Interviewer: The target is a DUF493 domain-containing protein from Chloroflexota, and the site is a set of its strands and adjoining loops. The binder is an antibody Fv, with its heavy chain (HC) and light chain (LC) each numbered sequentially.

The target sequence is: MTEVDKSELRYPIVFPIKVIGLDEPDFEDFAVEIVRRHVPELLEENILSRLSSGEKYRSVSFQFIAESRAQVDELYAELTSHKRVLMIL

The starting binder is: VH: QVQLVQSGAEVKKPGASVKVSCKASGYPFLLYDMHWVRQAPGQGLEWMGRIYPYEGETKYAPRLQDRVTMTRDTSTSTVYMELSSLRSEDTAVYYCARSRYFIDEVFLSIDYWGQGTTVTVSS VL: DVVMTQSPLSLPVTLGQPASISCKSSQSLVDEFGDSYLNWFQQRPGQSPRRLIYKASNRASGVPDRFSGSGSGTDFTLKISRVEAEDVGVYYCMQNLQLPFTFGQGTRLEIK

Folding the sequences together gives this model.
Amino acid sequence: MTEVDKSELRYPIVFPIKVIGLDEPDFEDFAVEIVRRHVPELLEENILSRLSSGEKYRSVSFQFIAESRAQVDELYAELTSHKRVLMIL
Amino acid sequence: QVQLVQSGAEVKKPGASVKVSCKASGYPFLLYDMHWVRQAPGQGLEWMGRIYPYEGETKYAPRLQDRVTMTRDTSTSTVYMELSSLRSEDTAVYYCARSRYFIDEVFLSIDYWGQGTTVTVSS
Amino acid sequence: DVVMTQSPLSLPVTLGQPASISCKSSQSLVDEFGDSYLNWFQQRPGQSPRRLIYKASNRASGVPDRFSGSGSGTDFTLKISRVEAEDVGVYYCMQNLQLPFTFGQGTRLEIK
């Protein structure tokens, strides 16, 4: 997401998020489970998982319709509370 | 259940324009691309372009970019394709077709198609 | 533009026998992760196209397992292990690695 003036955002909005961690067997399921707690209507087809070119990191991309800033803030707070989440983009 | 329902058949004269609609339902409309593909009688498929409905951003086939315009109405989950300066070779069935969309990712495959709209251009 | 070339263009097949359709691209369809951006669609008479295969070898939901895709890079094959009457139609390959998306000419499968 580009750096747009947040005071101008009007929900609902399409919200892209990319969750990055080490490529462990269950990392994708781990990330998906967290996001589904905040976006229960998340469809599997709106999830895209990719390995890095070095095959060390896994990037799990989500796109969903965010209903409020509180929803987005709560999702970020939970994701960042886990050390397995190395980066959120 | 995903549905893409297109507007009805059109008969046009050379030099006119046509605007075809595609109403989407059964999925989160703003999370997906919409493509337009046409098929002349007895011929193969030609990709015309795509629109991302959330932002309205478009990409068109170079052959058609001077004559095609794609728009959308997010309140009705509808995409439109307008083709201007019609010629007889524009006679075809026009399909809308969706694909998944992720920002900054490669283009994903078309997975669902509308029923098609026959456009006939004759003098 | 990436040119997609199918062969054969016409394919008469006896019911219950296998069928094979080739698609060749003018340039590699492989991305940096090894995925091939090649798709197969089926168009039955009078109907809209239907996706069969994506990323060269992945069957779309609801597609019978008698359909399979293979290949990588520039050479791709669609196989039907045992042709059924409902398989009559035109089959198209399409690349989605870059815009414009481009299709093969189509292969018309008929029961002889």
């Amino acid at each position: 997401m580009t750096e747009v003036d947040k005071s101008e955002l009007r929900y609902p909005i399409v919200f892209p998020i990319k969750v990055i961690g080490l490529d462990e067997p269950d990392f994708e399921d781990f990330a998906v489970e967290i996001v589904r707690r905040h976006v229960p209507e998340l469809l599997e087809e709106n999830i895209l998982s990719r390995l890095s070119s070095g095959e060390k990191y896994r990037s799990v991309s989500f796109q969903f319709i965010a209903e409020s800033r509180a929803q987005v803030d709560e999702l970020y707070a939970e994701l960042t509370s886990h050390k397995r989440v190395l980066m959120i983009l | 259940q995903v549905q893409l329902v297109q507007s009805g058949a059109e008969v046009k004269k050379p030099g006119a324009s046509v605007k075809v609609s595609c109403k989407a339902s059964g999925y989160p409309f703003l999370l997906y691309d919409m493509h337009w593909v046409r098929q002349a009688p007895g011929q193969g498929l030609e990709w015309m372009g795509r629109i991302y409905p959330y932002e309205g951003e478009t990409k068109y086939a170079p052959r058609l970019q001077d004559r095609v315009t794609m728009t959308r109405d997010t309140s009705t989950s509808t995409v439109y394709m307008e083709l201007s300066s019609l010629r007889s070779e524009d006679t075809a069935v026009y399909y809308c077709a969706r694909s998944r969309y992720f920002i900054d990712e490669v283009f994903l495959s078309i997975d669902y198609w509308g029923q098609g709209t026959t456009v006939t251009v004759s003098s | 533009d990436v040119v997609m070339t199918q062969s054969p263009l016409s394919l008469p097949v006896t019911l219950g026998q296998p069928a094979s359709i080739s698609c060749k691209s003018s340039q590699s369809l492989v991305d940096e992760f090894g995925d091939s951006y090649l798709n197969w669609f089926q168009q039955r008479p009078g109907q809209s196209p239907r996706r069969l295969i994506y990323k060269a070898s992945n069957r779309a939901s609801g597609v019978p397992d008698r359909f399979s895709g293979s290949g990588s890079g520039t050479d791709f094959t669609l196989k039907i292990s045992r042709v059924e009457a409902e398989d009559v139609g035109v089959y198209y390959c399409m690349q989605n690695l870059q815009l414009p998306f481009t299709f093969g000419q189509g292969t018309r499968l008929e029961i002889k």

How do they meet?

Designer: The HC loops cover the target's strands around Val14, Leu48 and Gln63, plus the loop carrying Glu45. The LC reaches target Arg50 through Ser52. All structures and binding effects here are computed, and would need confirming by experiment.

Interviewer: Call the best design so far the parent. True or false: relative to the starting parent, HC Y52F with HC Y54F would favor binding.

Designer: False; predicted binding is far worse. In CDR-H2, HC Tyr52 grazes target Val14 and Gln63, while HC Tyr54 rests against target Ile13 and Val14 and hydrogen-bonds to the latter's backbone. Phenylalanine lacks the hydroxyl for that bond. This may explain the drop, but the variant has no reliable pose to inspect.

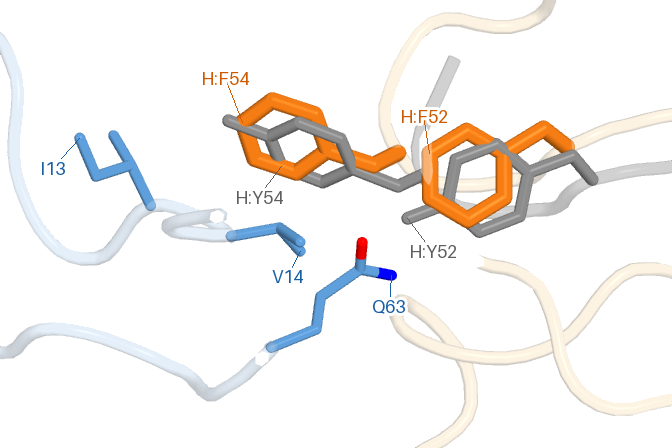
HC Y52F and Y54F beside target Ile13, Val14 and Gln63, with old side chains gray, new ones orange and target residues blue. Here and below, any dashes link polar atoms that lie close in one sampled model; the discussion ignores those that don't recur across predictions.

Interviewer: Rate HC Y32F with HC L108Q as a modification.

Designer: Beneficial, the predictions say, and this becomes the parent. In CDR-H1, HC Tyr32 hydrogen-bonds to target Glu45 and Asn46; phenylalanine simply packs against both. In CDR-H3, HC Gln108 brushes target Leu48, where leucine has no steady contact.

Elsewhere, HC Leu31, HC Val106 and LC Phe33 gain packing on target Asn46, Arg50 and Ser53, respectively. Hydrogen bonds from HC Arg100 to target Glu45 and from LC Tyr37 to target Arg50 disappear. Broader packing may outweigh the lost bonds, though neither mutation can take sole credit.

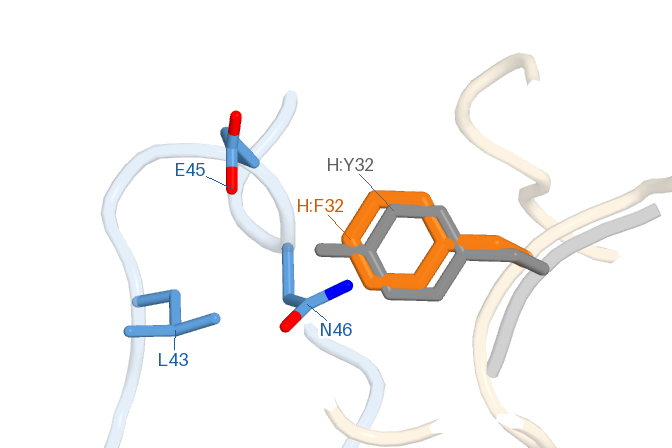
HC Y32F with target Leu43, Glu45 and Asn46.

Interviewer: Does HC R100G with LC Y37R tend to improve or spoil binding?

Designer: It is predicted to spoil it badly, leaving no dependable pose. HC Arg100, in CDR-H3, lies against target Glu45 and hydrogen-bonds to the backbone of target Ile47; glycine removes that side chain. LC Tyr37, in CDR-L1, skims target Arg50, so arginine there might also bring repulsion.

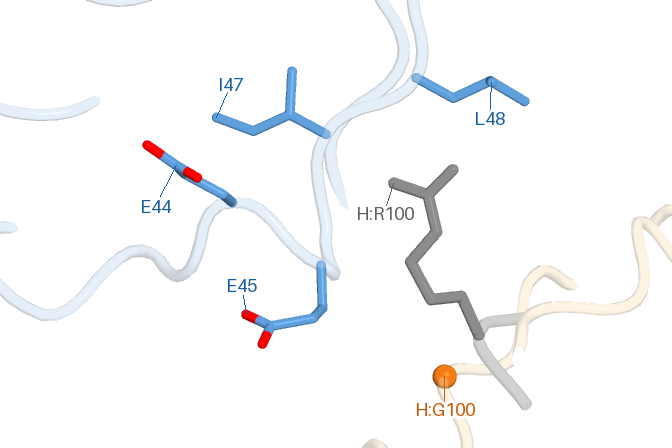
HC R100G with target Glu44, Glu45, Ile47 and Leu48.

Interviewer: True or false: HC F32L with LC D31Y would favor binding over the parent.

Designer: False; it would strongly disfavor modelled binding. Leucine replaces the flat ring lying on target Glu45 and Asn46, and tyrosine cannot keep the salt bridge from LC Asp31 to target Arg50. Either could matter, but the variant's placement is too uncertain to tell.

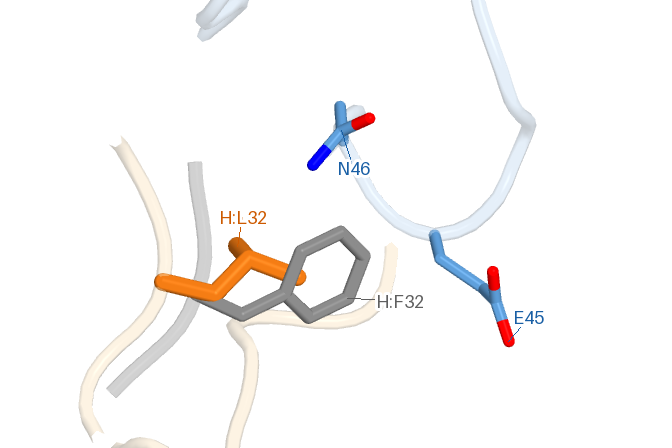
HC F32L laid onto the parent's pose, with target Glu45 and Asn46.

Interviewer: Rate HC Y54N with HC R100Y.

Designer: Very harmful, by prediction, with no settled pose. Asparagine may be too short to reach target Val14 as HC Tyr54 does. Replacing HC Arg100 removes a positive charge near target Glu45 and probably the bond to target Ile47.

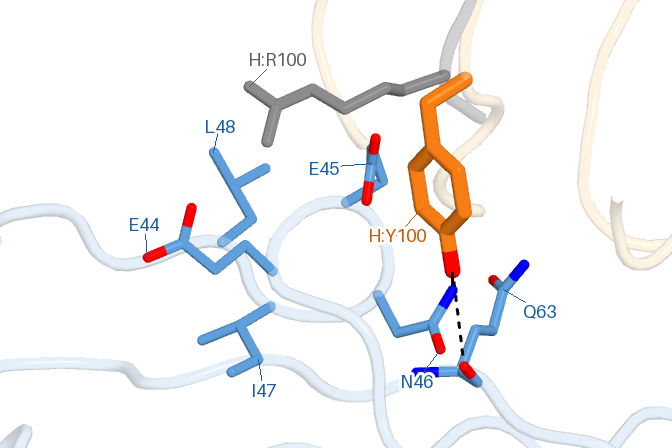
HC R100Y with target Glu44 through Leu48 and Gln63.

Interviewer: Does HC P28R with LC F33Y improve or spoil binding?

Designer: It seems to do neither in the predictions, so the parent stays. In CDR-H1, HC Pro28 packs against target Leu43, whereas arginine only grazes target Glu41 and Ile65. LC Tyr33 keeps phenylalanine's contacts with target Arg50 through Ser52 but loses Ser53.

Packing on target Asn46 also fades, while HC Arg100 regains its bond to target Glu45 and HC Asp111 no longer sits near that like charge. These changes may cancel.

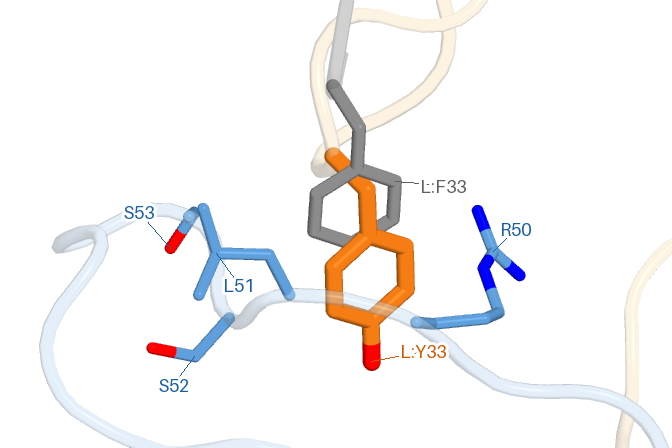
LC F33Y with target Arg50, Leu51, Ser52 and Ser53.

Interviewer: True or false: HC Y52S would favor binding.

Designer: False; computed binding is worse. Serine loses tyrosine's light touch on target Val14 and Gln63. HC Arg100 also loses its bond to target Ile47, and HC Val106 its packing on target Arg50, suggesting that the ring helps position neighboring loops.

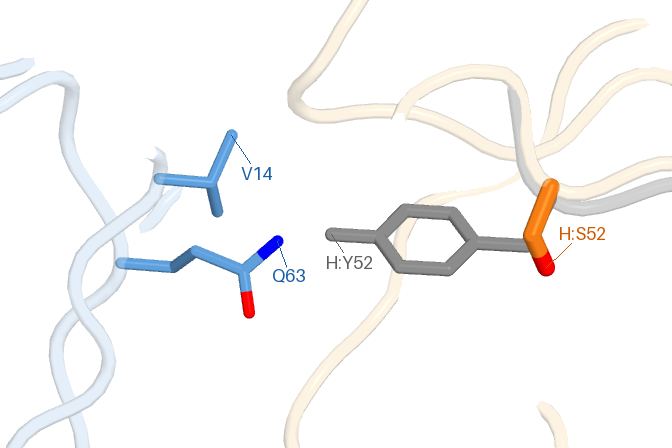
HC Y52S with target Val14 and Gln63.

Interviewer: Rate HC F102L with LC F33L.

Designer: Expected to be very harmful. HC Phe102, in CDR-H3, spans target Asn46, Ile47, Leu48, Ser61 and Gln63, while LC Phe33 covers target Arg50 through Ser53. The variant cannot be placed reliably. Leucine is still hydrophobic, so the breadth of a ring probably matters in at least one spot.

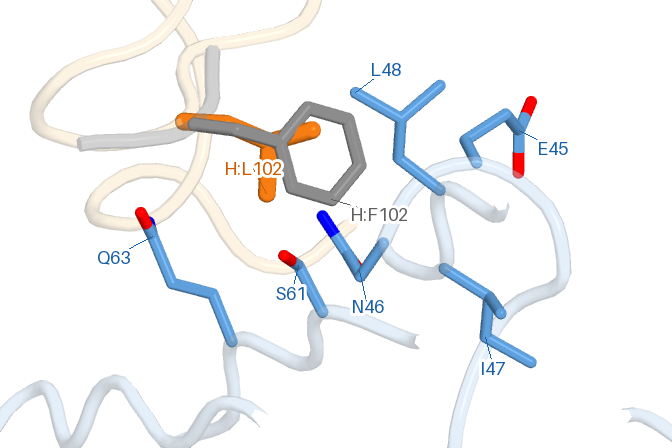
HC F102L with target Glu45 through Leu48, Ser61 and Gln63.

Interviewer: Does HC L31I with HC F32N tend to help or spoil binding?

Designer: It spoils predicted binding severely, and no trustworthy pose emerges. HC Leu31 fits among target Val14, Asn46, Gln63, Phe64 and Ile65. Isoleucine branches nearer the backbone and may fit poorly, while a small polar asparagine is unlikely to reproduce HC Phe32's packing.

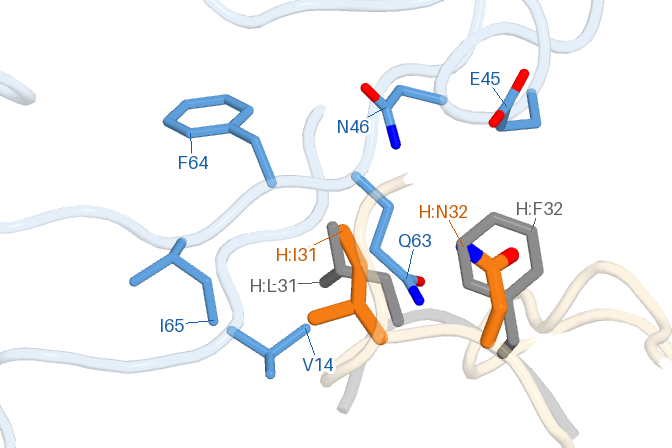
HC L31I and F32N with target Val14, Glu45, Asn46 and Gln63 through Ile65.

Interviewer: True or false: HC R100Y alone would favor binding.

Designer: False; predicted binding falls sharply. Tyrosine still lies against target Glu45 but loses the bond to the target's Ile47 backbone. HC Leu31 and Phe32 lose target Asn46, and HC Val106 loses target Arg50. This isolates the position and suggests that bulk cannot replace arginine's charge and hydrogen bonding.

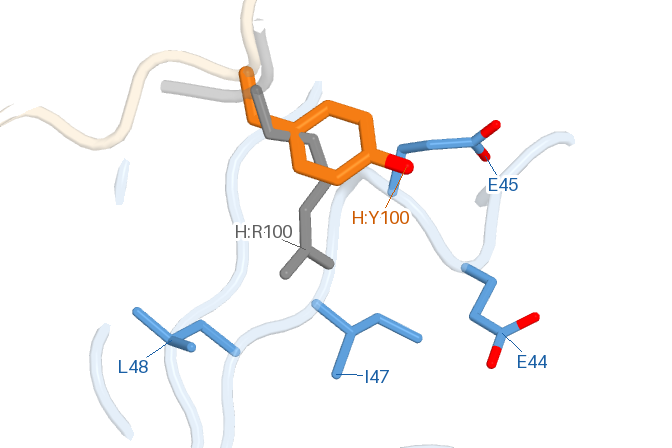
HC R100Y with target Glu44, Glu45, Ile47 and Leu48.

Interviewer: Rate HC F32H with HC R100H.

Designer: Very harmful in the modelling, with the pose unresolved. Both parent residues press on target Glu45. Histidine is more polar than phenylalanine, shorter than arginine and mostly uncharged, so it may fill neither role.

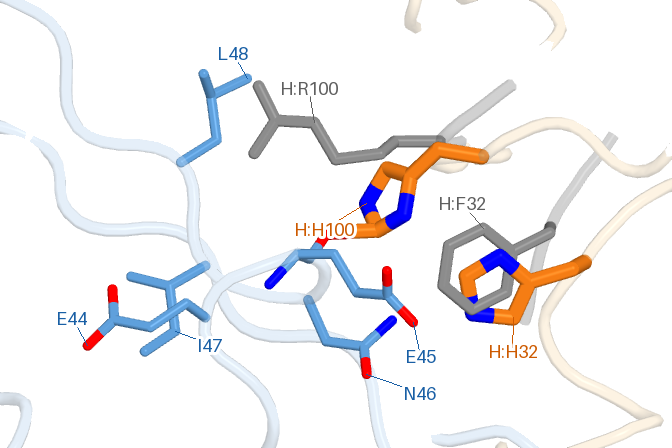
HC F32H and R100H with target Glu44 through Leu48.

Interviewer: Would HC L31F with HC E105I improve or spoil binding?

Designer: It is expected to spoil it greatly. HC Glu105, in CDR-H3, lies on target Leu48 and forms salt bridges with target Lys18 and Arg50, which isoleucine cannot do. Phenylalanine may also crowd HC Leu31's niche. Without a credible pose, both explanations remain inferences.

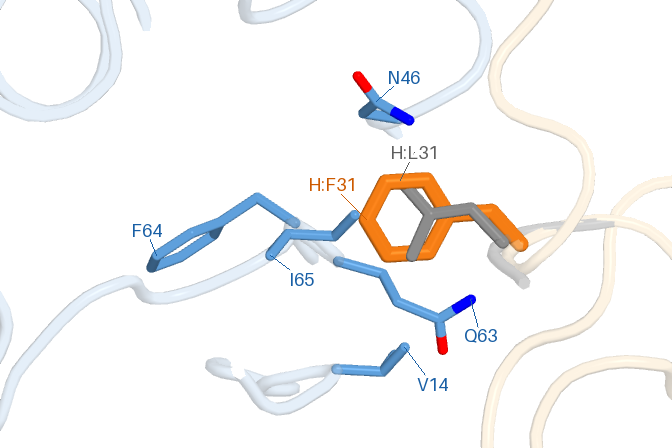
HC L31F with target Val14, Asn46 and Gln63 through Ile65.

Interviewer: True or false: HC R98G with HC D111E would favor binding.

Designer: False; computed binding is far worse, and the placement uncertain. At the base of CDR-H3, HC Arg98 forms a salt bridge with target Glu45, while HC Asp111 sits near that same acid. Removing the positive partner and lengthening the negative neighbor probably leaves repulsion unbalanced.

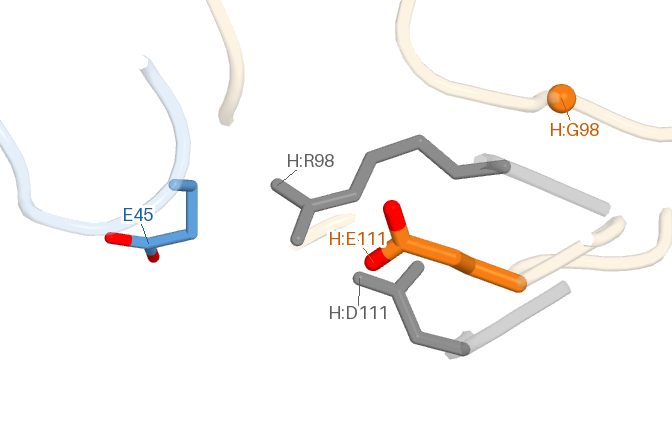
HC R98G and D111E with target Glu45.

Interviewer: Rate HC E55K with HC I103E.

Designer: Beneficial, by prediction, and both carry forward into the new parent. HC position 55, in CDR-H2, has no steady target contact before or after. In CDR-H3, HC Glu103 packs against target Pro16 as isoleucine does, though the backbone hydrogen bond to target Gln63 drops out. These contacts do not explain the gain.

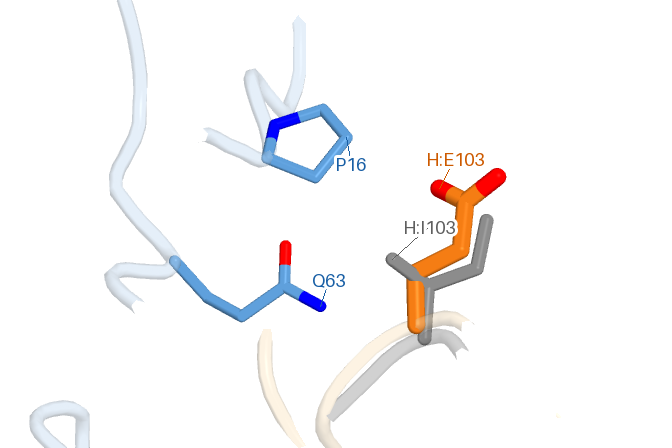
HC I103E with target Pro16 and Gln63.

Interviewer: Does HC L31F with HC Y54I tend to improve or spoil binding?

Designer: It spoils modelled binding badly, with no convincing pose. Isoleucine lacks both the ring that HC Tyr54 lays on target Ile13 and Val14 and its hydrogen-bonding hydroxyl. Phenylalanine may again be too large for HC Leu31's place beside target Val14.

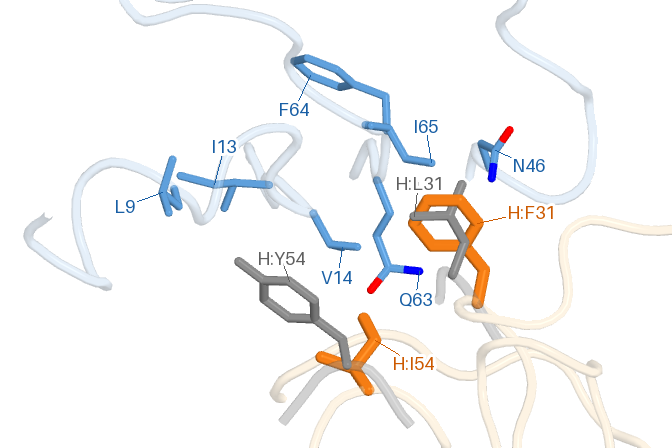
HC L31F and Y54I with target residues including Ile13, Val14, Asn46 and Gln63 through Ile65.

Interviewer: True or false: HC V106P would favor binding.

Designer: True, as predicted here, and it becomes the parent. Proline keeps valine's packing against target Arg50, and HC Tyr101 gains packing on target Gln63. Proline restricts the backbone, so it may hold CDR-H3 in a shape suited to these strands.

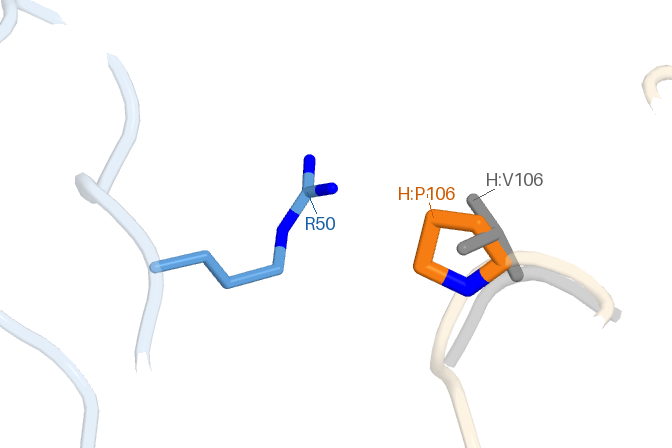
HC V106P with target Arg50.

Interviewer: Rate HC P28I with HC D33L.

Designer: Most likely neutral for predicted binding, so neither is kept. HC Ile28 trades proline's contact with target Leu43 for target Ile65. HC position 33, also in CDR-H1, makes no steady contact either way. HC Leu31 loses packing on target Asn46 and HC Tyr101 on target Gln63, apparently at little net cost.

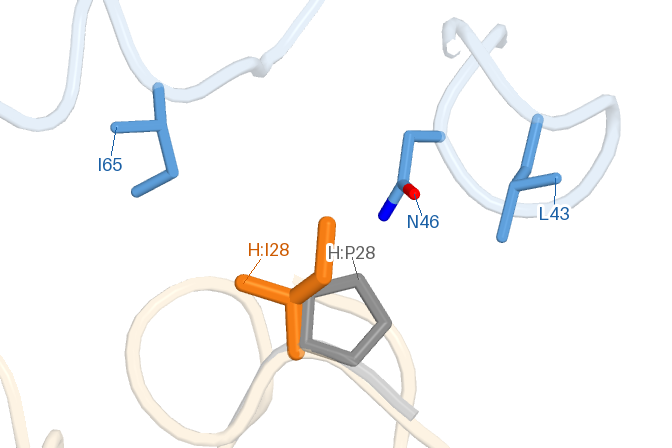
HC P28I with target Leu43, Asn46 and Ile65.

Interviewer: Which design is best overall?

Designer: The one carrying HC Y32F, E55K, I103E, V106P and L108Q, with the LC unchanged. Its predicted binding is far better than the start's. Its interface is modelled confidently, and includes hydrogen bonds to target Gln63 from HC Tyr52 and the backbones of HC Tyr101 and Glu103.

Its sequence is: VH: QVQLVQSGAEVKKPGASVKVSCKASGYPFLLFDMHWVRQAPGQGLEWMGRIYPYKGETKYAPRLQDRVTMTRDTSTSTVYMELSSLRSEDTAVYYCARSRYFEDEPFQSIDYWGQGTTVTVSS VL: DVVMTQSPLSLPVTLGQPASISCKSSQSLVDEFGDSYLNWFQQRPGQSPRRLIYKASNRASGVPDRFSGSGSGTDFTLKISRVEAEDVGVYYCMQNLQLPFTFGQGTRLEIK

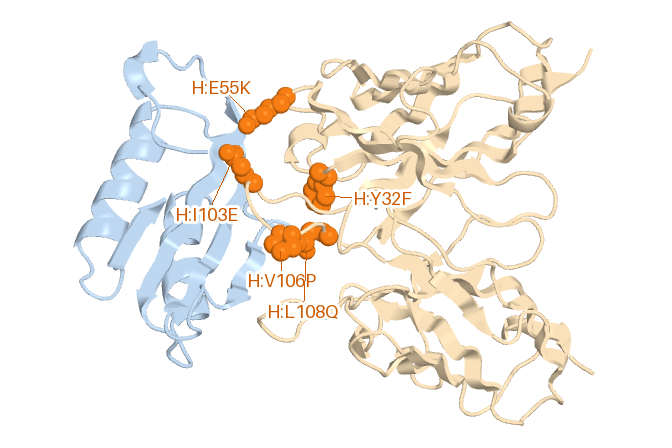
The final complex, with the target pale blue, the binder pale orange and side chains that differ from the start as orange spheres.

Interviewer: What does this target want from a binder?

Designer: The predictions favor matched charges: HC Arg98 and Arg100 beside target Glu45, HC Glu105 facing target Lys18 and Arg50, and LC Asp31 also facing that arginine. They favor leucine at HC 31, phenylalanine at HC 32 and 102, an aromatic ring at LC 33, tyrosines at HC 52 and 54, and proline at HC 106. HC 28 appears tolerant, and HC 103 need not be hydrophobic.

They argue against removing those charges, shrinking the rings, dropping both CDR-H2 hydroxyls at HC 52 and 54, or reshaping HC Leu31. Only HC 52, 100 and 106 are tested singly, so the other preferences rest on paired mutations and are less certain.